Client: The target is a DUF306 domain-containing protein from Streptomyces, possibly just one domain of it.

Target sequence: MSVGRARCAVISLALGLAMTLSGCSTAGTSAVDTDGLPGVWTGSGGGRVEFHADGRFSMKGIPVESIAFTWSEPRNGATRVSGAGTWEQHDVDEDTLLLMIDAGGSFPTDEEVASLMVAEDGPPQVLFFSTNVDKPYGYEIRKNS

Starting minibinder sequence: PSLEELEELLKEMLPIYDVMAKIRDRLKREYEEGEVSYSTLMGIKQLYPGIYRRIKVVEKKIAELQ

Folding the sequences together gives this model.
């Protein structure tokens, strides 16, 4: 935002439009809004994540490529996965929400993690799975209103 | 896996995580200054969570043996 803008009626309209500073805020660099997180979030093709205020989450229909599967393989070769566990905002990296995934559903062990980052500021924010380094934006989820 | 083996593994993993966190912080600063690409920053941010999760799993196994 430029500080040196002149003051007149045109500037008043420009200030209203200039409040769309989102061009300087890029994906994955905004802090995750954990106060707005609890609820149901959906993505394309029927993916669903439900966050609870107590730190639990569940998910279903999430494209398998959204999860790195660093330590295991998806049960039954699933192309869309289900699972549950806990979420936390990492102390060192507030722009990253970690999903600590328990064994169950498509996950044979409790060793996997997923990351969500902010695709668009809100409120409510749009989040994306940031596990696949080959794609600048991963699978996006949006809060149901 | 014995308690001693798990504790040795944790001792090796924690410095690796610390280095990755320092690299992430430097790359975040350099990205904000326009000196590194978005893809470079996201590469490190997408890699460190796996080691973090593994550390938490090892810590849980140690606690279970006590």
């Amino acid at each position: 935002m430029s500080v040196g803008r002149a003051r007149c009626a045109v500037i008043s309209l420009a200030l209203g439009l200039a409040m769309t500073l989102s061009g300087c805020s890029t994906a994955g660099t905004s802090a995750v809004d954990t106060d707005g997180l609890p609820g149901v979030w959906t993505g394309s093709g029927g993916g669903r994540v439900e966050f609870h205020a107590d730190g639990r989450f569940s998910m279903k229909g999430i494209p398998v490529e959204s999860i790195a599967f660093t330590w295991s393989e998806p049960r039954n070769g699933a192309t869309r996965v289900s699972g549950a566990g806990t979420w936390e905002q990492h102390d060192v990296d507030e722009d990253t929400l970690l999903l600590m995934i328990d064994a169950g559903g498509s996950f044979p062990t409790d060793e996997e993690v997923a990351s969500l980052m902010v695709a668009e500021d809100g409120p409510p924010q749009v989040l994306f799975f940031s596990t696949n380094v080959d794609k600048p934006y991963g699978y996006e989820i949006r809060k149901n209103s | 896996p014995s308690l001693e083996e798990l504790e040795e593994l944790l001792k090796e993993m924690l410095p690796i995580y610390d280095v990755m966190a320092k690299i992430r912080d430097r790359l975040k600063r350099e990205y904000e200054e326009g000196e590194v690409s978005y893809s470079t920053l996201m590469g490190i941010k997408q890699l460190y969570p796996g080691i973090y999760r593994r550390i938490k799993v090892v810590e849980k196994k140690i606690a279970e043996l006590q």

Consultant: All structures and outcomes here come from computational predictions of the binding interface, not from measurements.

Client: How does Arg53Lys, in the binder's second helix, change predicted affinity for the target?

Consultant: It probably lowers it. Arg53 lies against the target's Met100, Glu111, Glu112 and Val113 and hydrogen-bonds to the backbone of Ile101, Asp110 and Glu112. The lysine variant cannot be placed reliably, which suggests that charge alone cannot replace arginine's broad, hydrogen-donating tip.

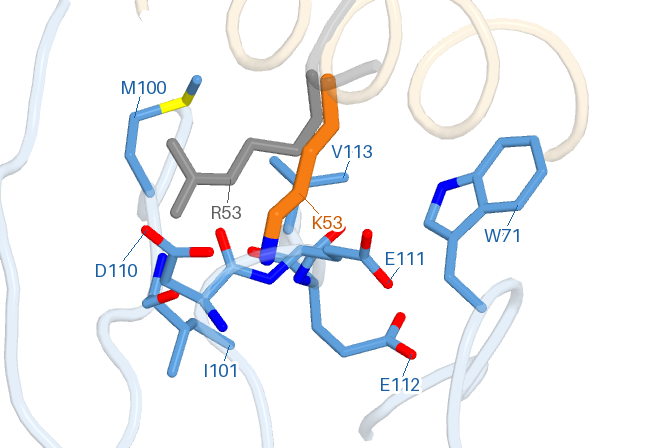
Arg53Lys overlaid on the earlier pose near Met100 and Asp110 to Val113, with the old side chain gray, the new one orange and target residues blue. Each close-up shows one of several predicted models, with close polar atoms joined by dashes; the text follows the consensus of the predictions, so the two can differ.

Client: Would the Val57Lys variant outcompete the best design so far?

Consultant: No, plausibly it would lose. Val57, also in the second helix, only grazes the target's Asp110 and Glu111. Lysine should suit those acids, yet its variant has no dependable docking position, and the contacts don't explain why.

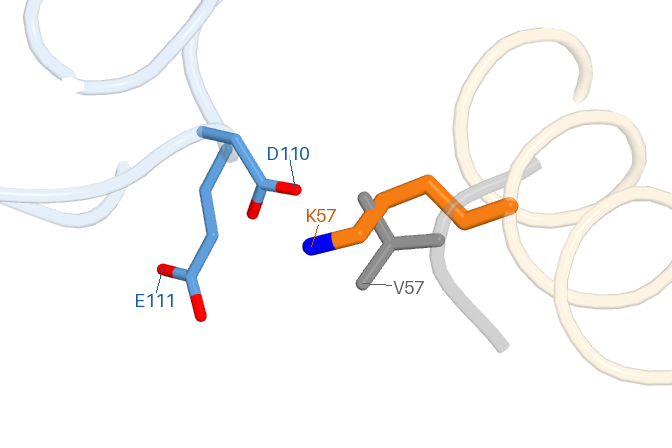
Val57Lys beside the target's Asp110 and Glu111.

Client: Is Lys60Ser predicted to bind less well than the best design so far?

Consultant: Yes, weaker binding is predicted. Lys60, a turn further along, just brushes the target's Asp110, and with serine the binder's placement becomes uncertain. A long, positive side chain may attract this acidic loop even without close contact.

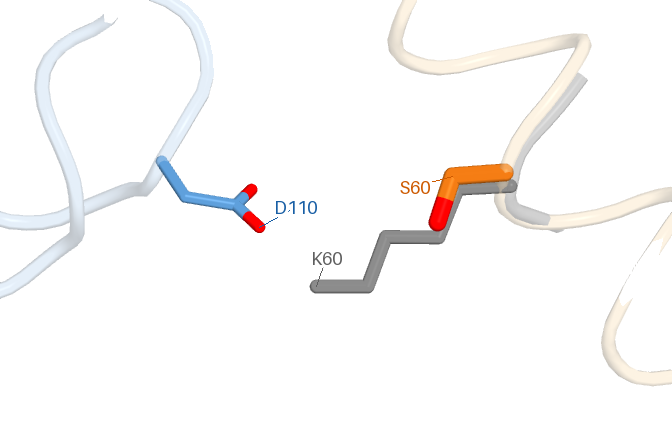
Lys60Ser overlaid on the earlier pose near the target's Asp110.

Client: What does Tyr31Val, in the first helix, do to predicted affinity?

Consultant: It probably lowers it sharply. Tyr31 hydrogen-bonds to the target's Thr26 and rests on Thr29. The valine variant finds no convincing fit, perhaps because the short side chain cannot reach that loop.

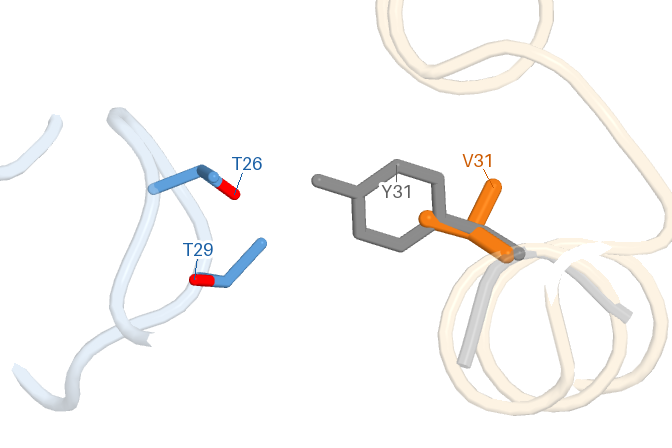
Tyr31Val overlaid on the earlier pose near the target's Thr26 and Thr29.

Client: Would Ala21Tyr beat the best design so far for the target?

Consultant: No, it is predicted to lose. Ala21, in the first helix, makes no lasting contact, and tyrosine leaves the docking in doubt. There may be too little room for a ring near the target's Val92.

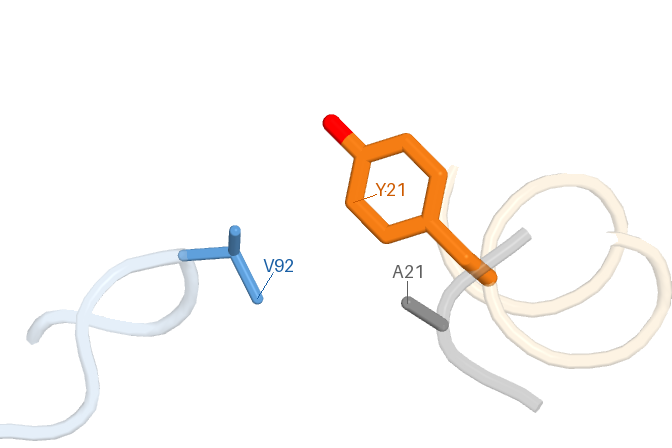
Ala21Tyr beside the target's Val92.

Client: Is weaker binding expected from Leu41Phe?

Consultant: Yes, that is the prediction. Leu41, in the second helix, only skims the target's Thr29. The phenylalanine variant has no well-defined placement, and so faint an original contact leaves the cause unclear.

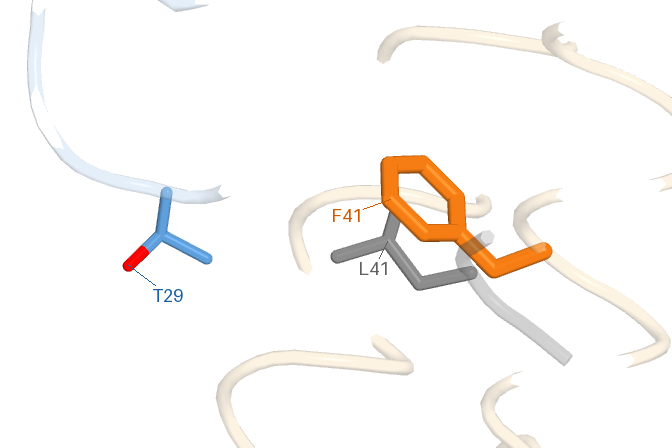
Leu41Phe beside the target's Thr29.

Client: How does Arg24Ala affect modelled affinity?

Consultant: It probably leaves it unchanged. Arg24, in the first helix, lies against the target's Val92 and Asp93 and forms a salt bridge with the latter. Alanine gives up these contacts, while the binder's Tyr38 gains one with the target's Ser25. The salt bridge seems dispensable, but the starting design remains the best so far.

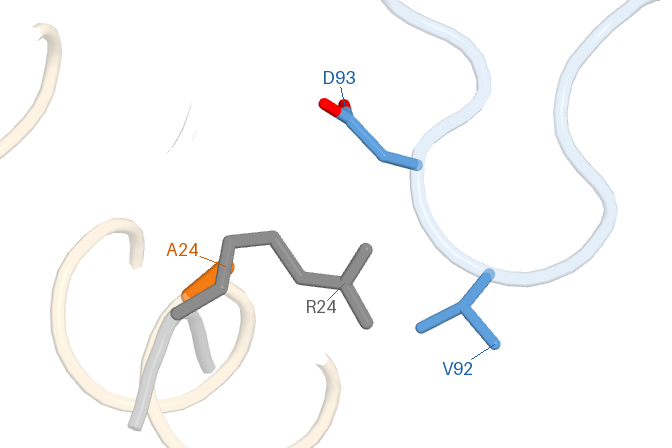
Arg24Ala beside the target's Val92 and Asp93.

Client: Would Arg53His outcompete the best design so far?

Consultant: No, plausibly it would lose. As with lysine, the model cannot settle on a binding position. Histidine is shorter than arginine and mostly uncharged, so it presumably cannot span the same target backbone groups at Ile101, Asp110 and Glu112.

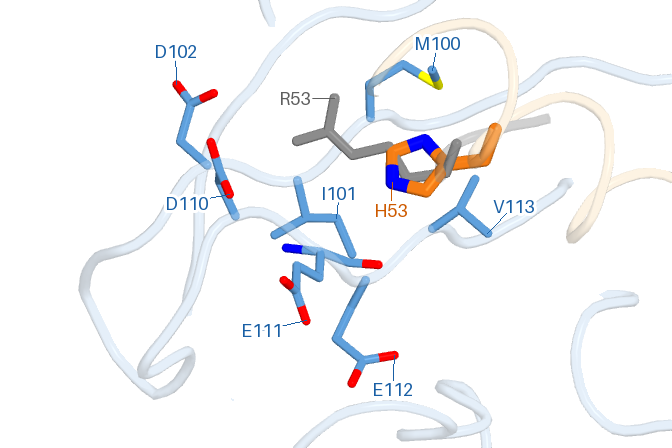
Arg53His near the target's Met100 to Asp102 and Asp110 to Val113.

Client: Is poorer binding expected with Tyr52Met?

Consultant: Yes, much poorer binding is expected. Tyr52, in the second helix, hydrogen-bonds to the target's Glu88 and nestles against it, His90, Leu98 and Met100. Methionine yields no trustworthy fit. It is hydrophobic but lacks both the flat ring and the hydroxyl, and either could matter.

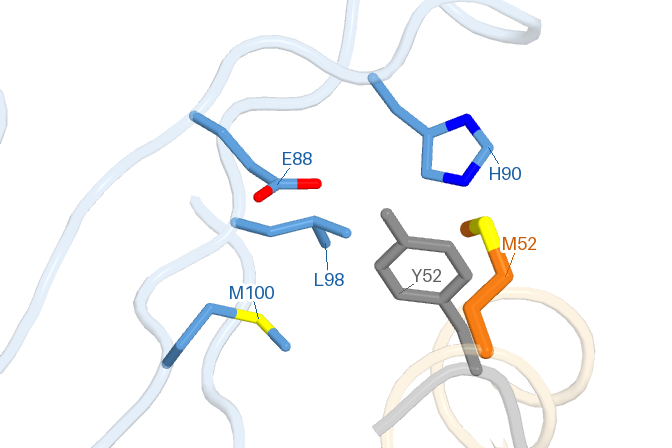
Tyr52Met overlaid on the earlier pose among the target's Glu88, His90, Leu98 and Met100.

Client: How does Tyr52Trp change predicted affinity?

Consultant: It probably lowers it, though less than methionine does. The docking is again uncertain. A ring may recover some packing, but tryptophan is bulkier and cannot offer the target's Glu88 a hydrogen bond from the same place.

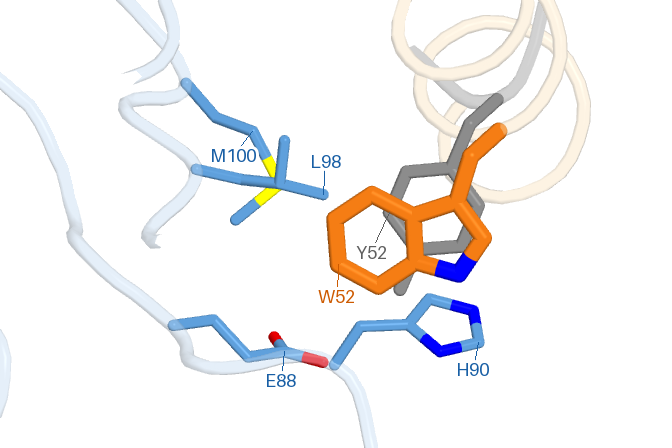
Tyr52Trp among the target's Glu88, His90, Leu98 and Met100.

Client: Would Arg24His win against the best design so far?

Consultant: Yes, plausibly it would, so it is carried forward. Histidine still lies against the target's Val92 and Asp93, with a hydrogen bond to Asp93 replacing the salt bridge. The binder also gains packing from Tyr17 onto the target's His90 and from Ala21 onto Val92, plus a hydrogen bond from Gln46 to Ser130. Since alanine brings no advantage, a compact side chain that still engages this loop may be what helps.

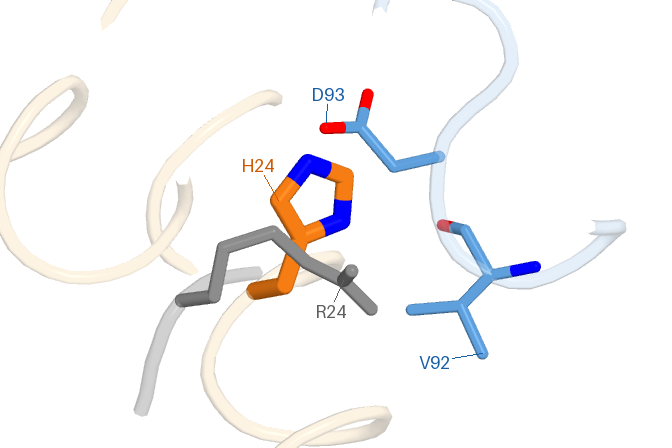
Arg24His beside the target's Val92 and Asp93.

Client: Is Leu65Ala expected to bind less well than the Arg24His design?

Consultant: No, comparable binding is expected. Neither side chain makes steady target contact from this end of the second helix. The binder's His24 loses its packing against the target's Val92, at no apparent cost. Leu65 stays.

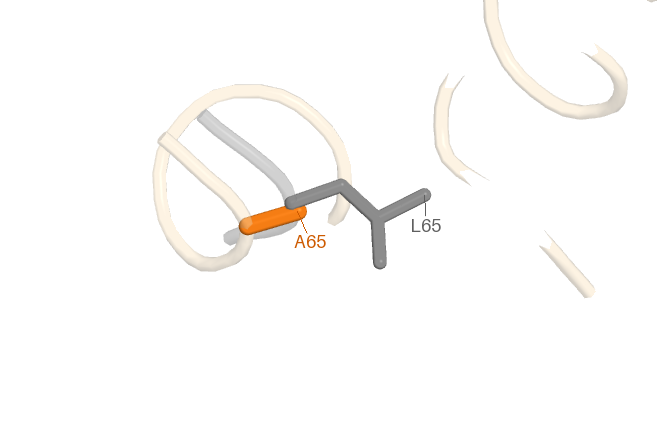
Leu65Ala, with no target residue close enough to be drawn.

Client: What happens to computed affinity with Lys45Leu?

Consultant: It probably falls steeply. Lys45, in the second helix, forms salt bridges with the target's Asp93 and Asp95 and lies against Met117. The leucine variant cannot be docked with any certainty, presumably because it leaves those acids facing an uncharged, oily group.

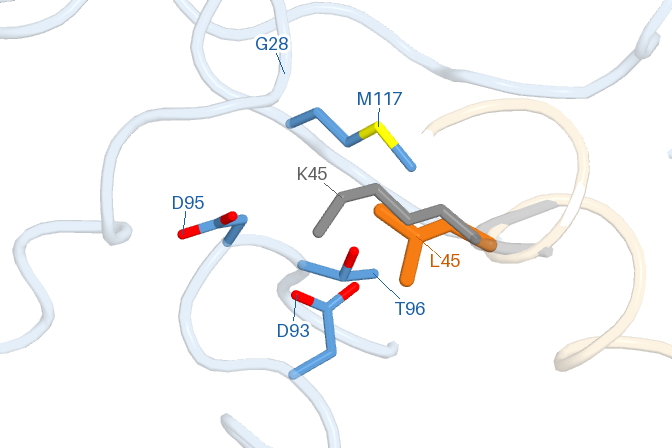
Lys45Leu overlaid on the earlier pose near the target's Asp93, Asp95 and Met117.

Client: Would Tyr48Leu outcompete the best design so far?

Consultant: Yes, plausibly by a wide margin, and it is kept along with His24. Tyr48, in the second helix, touches and hydrogen-bonds to the target's Asp93, whereas leucine settles against His90 and Val92. The binder's Tyr17 stops packing against His90, and His24 against Val92. A snug hydrophobic fit seems worth more here than another bond to Asp93, which the binder's His24 and Lys45 already engage.

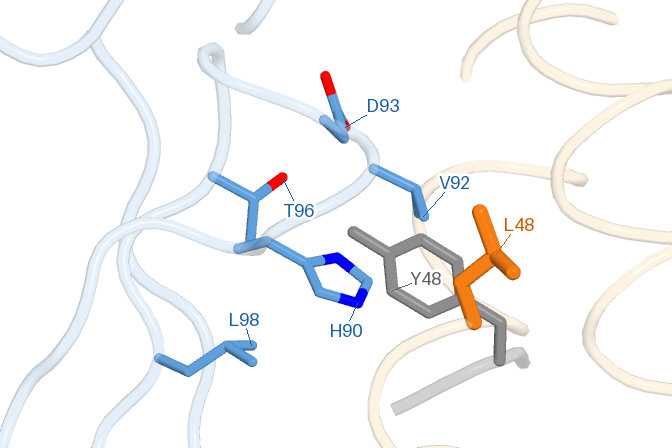
Tyr48Leu near the target's His90, Val92 and Asp93.

Client: Is Ala21Ile predicted to bind less well than that design?

Consultant: Yes, far weaker binding is predicted. Ala21 now rests on the target's Val92, and isoleucine does too. The binder's Tyr17 loses its own contact with Val92, though Lys28 gains a salt bridge to the target's Asp93. Together with the tyrosine variant, this suggests that extra bulk crowds the loop.

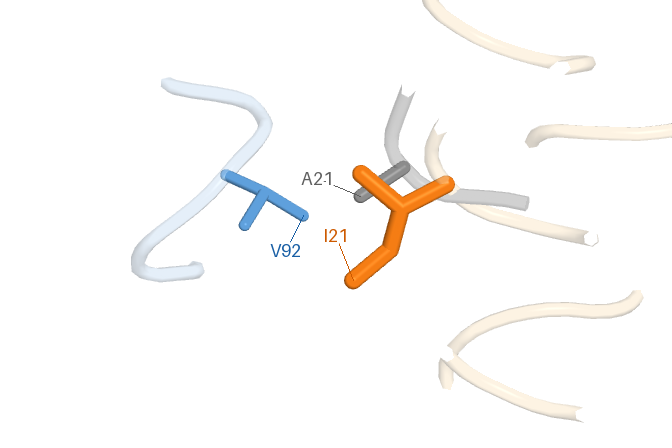
Ala21Ile beside the target's Val92.

Client: How does Ser37Ala change predicted affinity?

Consultant: It probably makes no real difference. The position is in the loop between the binder's helices, where neither serine nor alanine holds any contact with the target. Ser37 is retained.

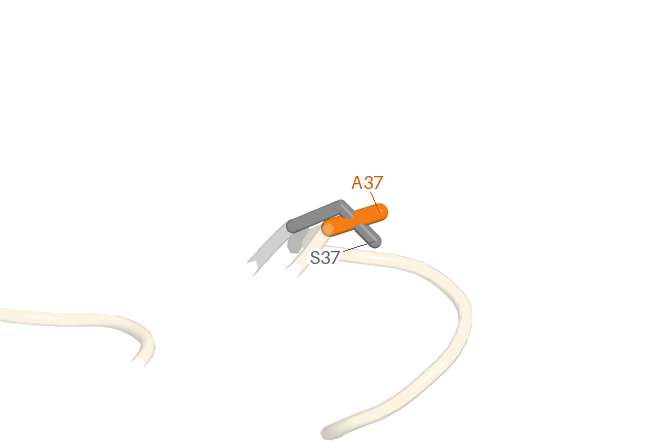
Ser37Ala, with no target residue near enough to show.

Client: Would Tyr31Phe beat the best design so far?

Consultant: Plausibly not; they look evenly matched, so tyrosine stays. In the current design, Tyr31 hydrogen-bonds to the backbone of the target's Ser25 and rests on Thr29. Phenylalanine keeps only the Thr29 contact. Given the large predicted loss with valine, the ring appears to matter more than the hydroxyl.

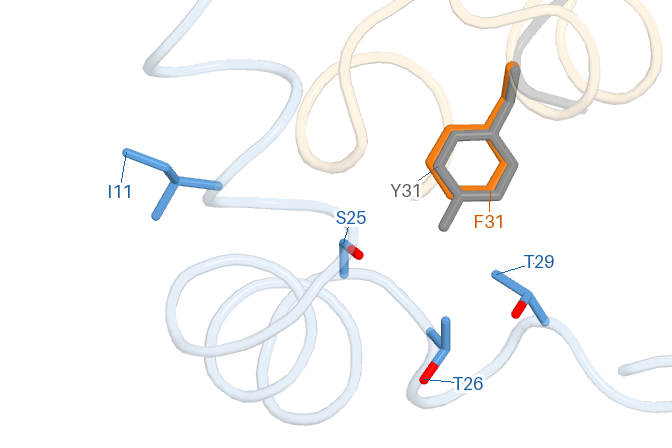
Tyr31Phe near the target's Ser25, Thr26 and Thr29.

Client: Is Tyr17Arg expected to weaken binding?

Consultant: Yes, a large drop is expected. Tyr17, in the first helix, hydrogen-bonds to the target's His90 and Asp91 and leans on Val92. Arginine makes no lasting contact, and a new salt bridge from the binder's Lys56 to the target's Glu88 does not compensate. This loop seems to favor tyrosine's ring and hydroxyl over a flexible charge.

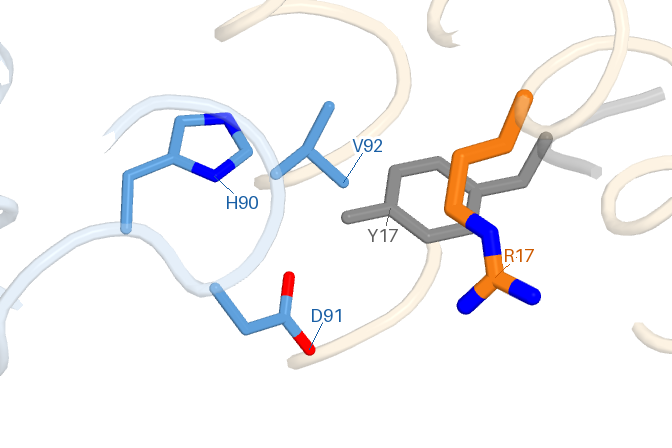
Tyr17Arg beside the target's His90, Asp91 and Val92.

Client: How does Pro49Phe affect modelled affinity?

Consultant: It probably lowers it greatly. Pro49, in the second helix, sits against the target's Leu98, while phenylalanine meets His90 and Thr96 instead. The binder's Lys28 gains packing and a salt bridge with Asp93, but Tyr38 loses its hydrogen bond to the target's Ala27, and Gln46 loses those to Ser130 and Val133. The large ring may push the helix out of place.

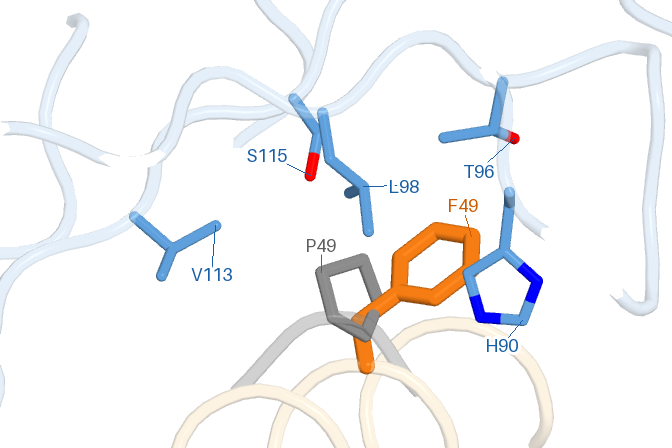
Pro49Phe near the target's His90, Thr96 and Leu98.

Client: Which design comes out best overall?

Consultant: The one carrying Arg24His and Tyr48Leu. It is predicted to bind far better than the start, and its interface is modelled with confidence.

Final sequence: PSLEELEELLKEMLPIYDVMAKIHDRLKREYEEGEVSYSTLMGIKQLLPGIYRRIKVVEKKIAELQ

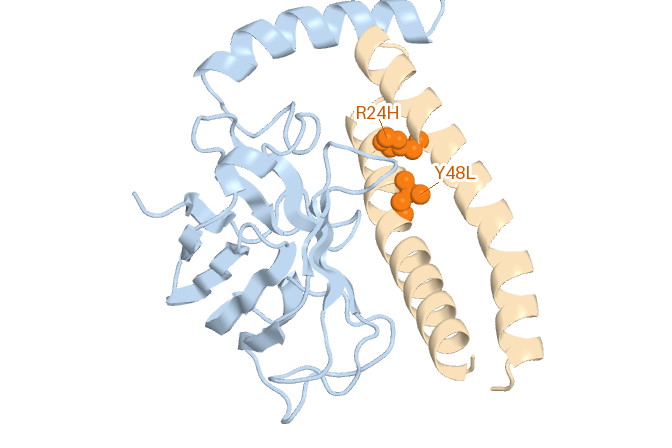
The final complex, with the target pale blue, the binder pale orange and the side chains that differ from the start as orange spheres.

Client: So what does this target want from a binder?

Consultant: On the second helix, the predictions favor Lys45 between the target's Asp93 and Asp95, Tyr52 against Glu88, His90, Leu98 and Met100, and Arg53 reaching the backbone around Ile101, Asp110 and Glu112. They also favor a hydrophobic leucine at binder position 48, a compact proline at 49 and a lysine at 60, which forms a salt bridge with the target's Asp110 in the final model.

On the first helix, they favor Tyr17, a small Ala21 and His24 around the target's Val92, and an aromatic ring at position 31 against Thr29. The binder's Lys28, Tyr38, Met42, Gln46, Arg54, Lys56 and Lys61 also make modelled contacts, but no variant tests them. Positions 37 and 65 tolerate alanine.

The predictions argue against adding bulk at binder positions 21, 41 or 49, removing the charge at 45, losing the ring at 17 or 31, and replacing Tyr52 or Arg53 even with similar residues. Nor do they favor adding positive charge merely because an acid is nearby: both Val57Lys and Tyr17Arg are predicted to weaken binding.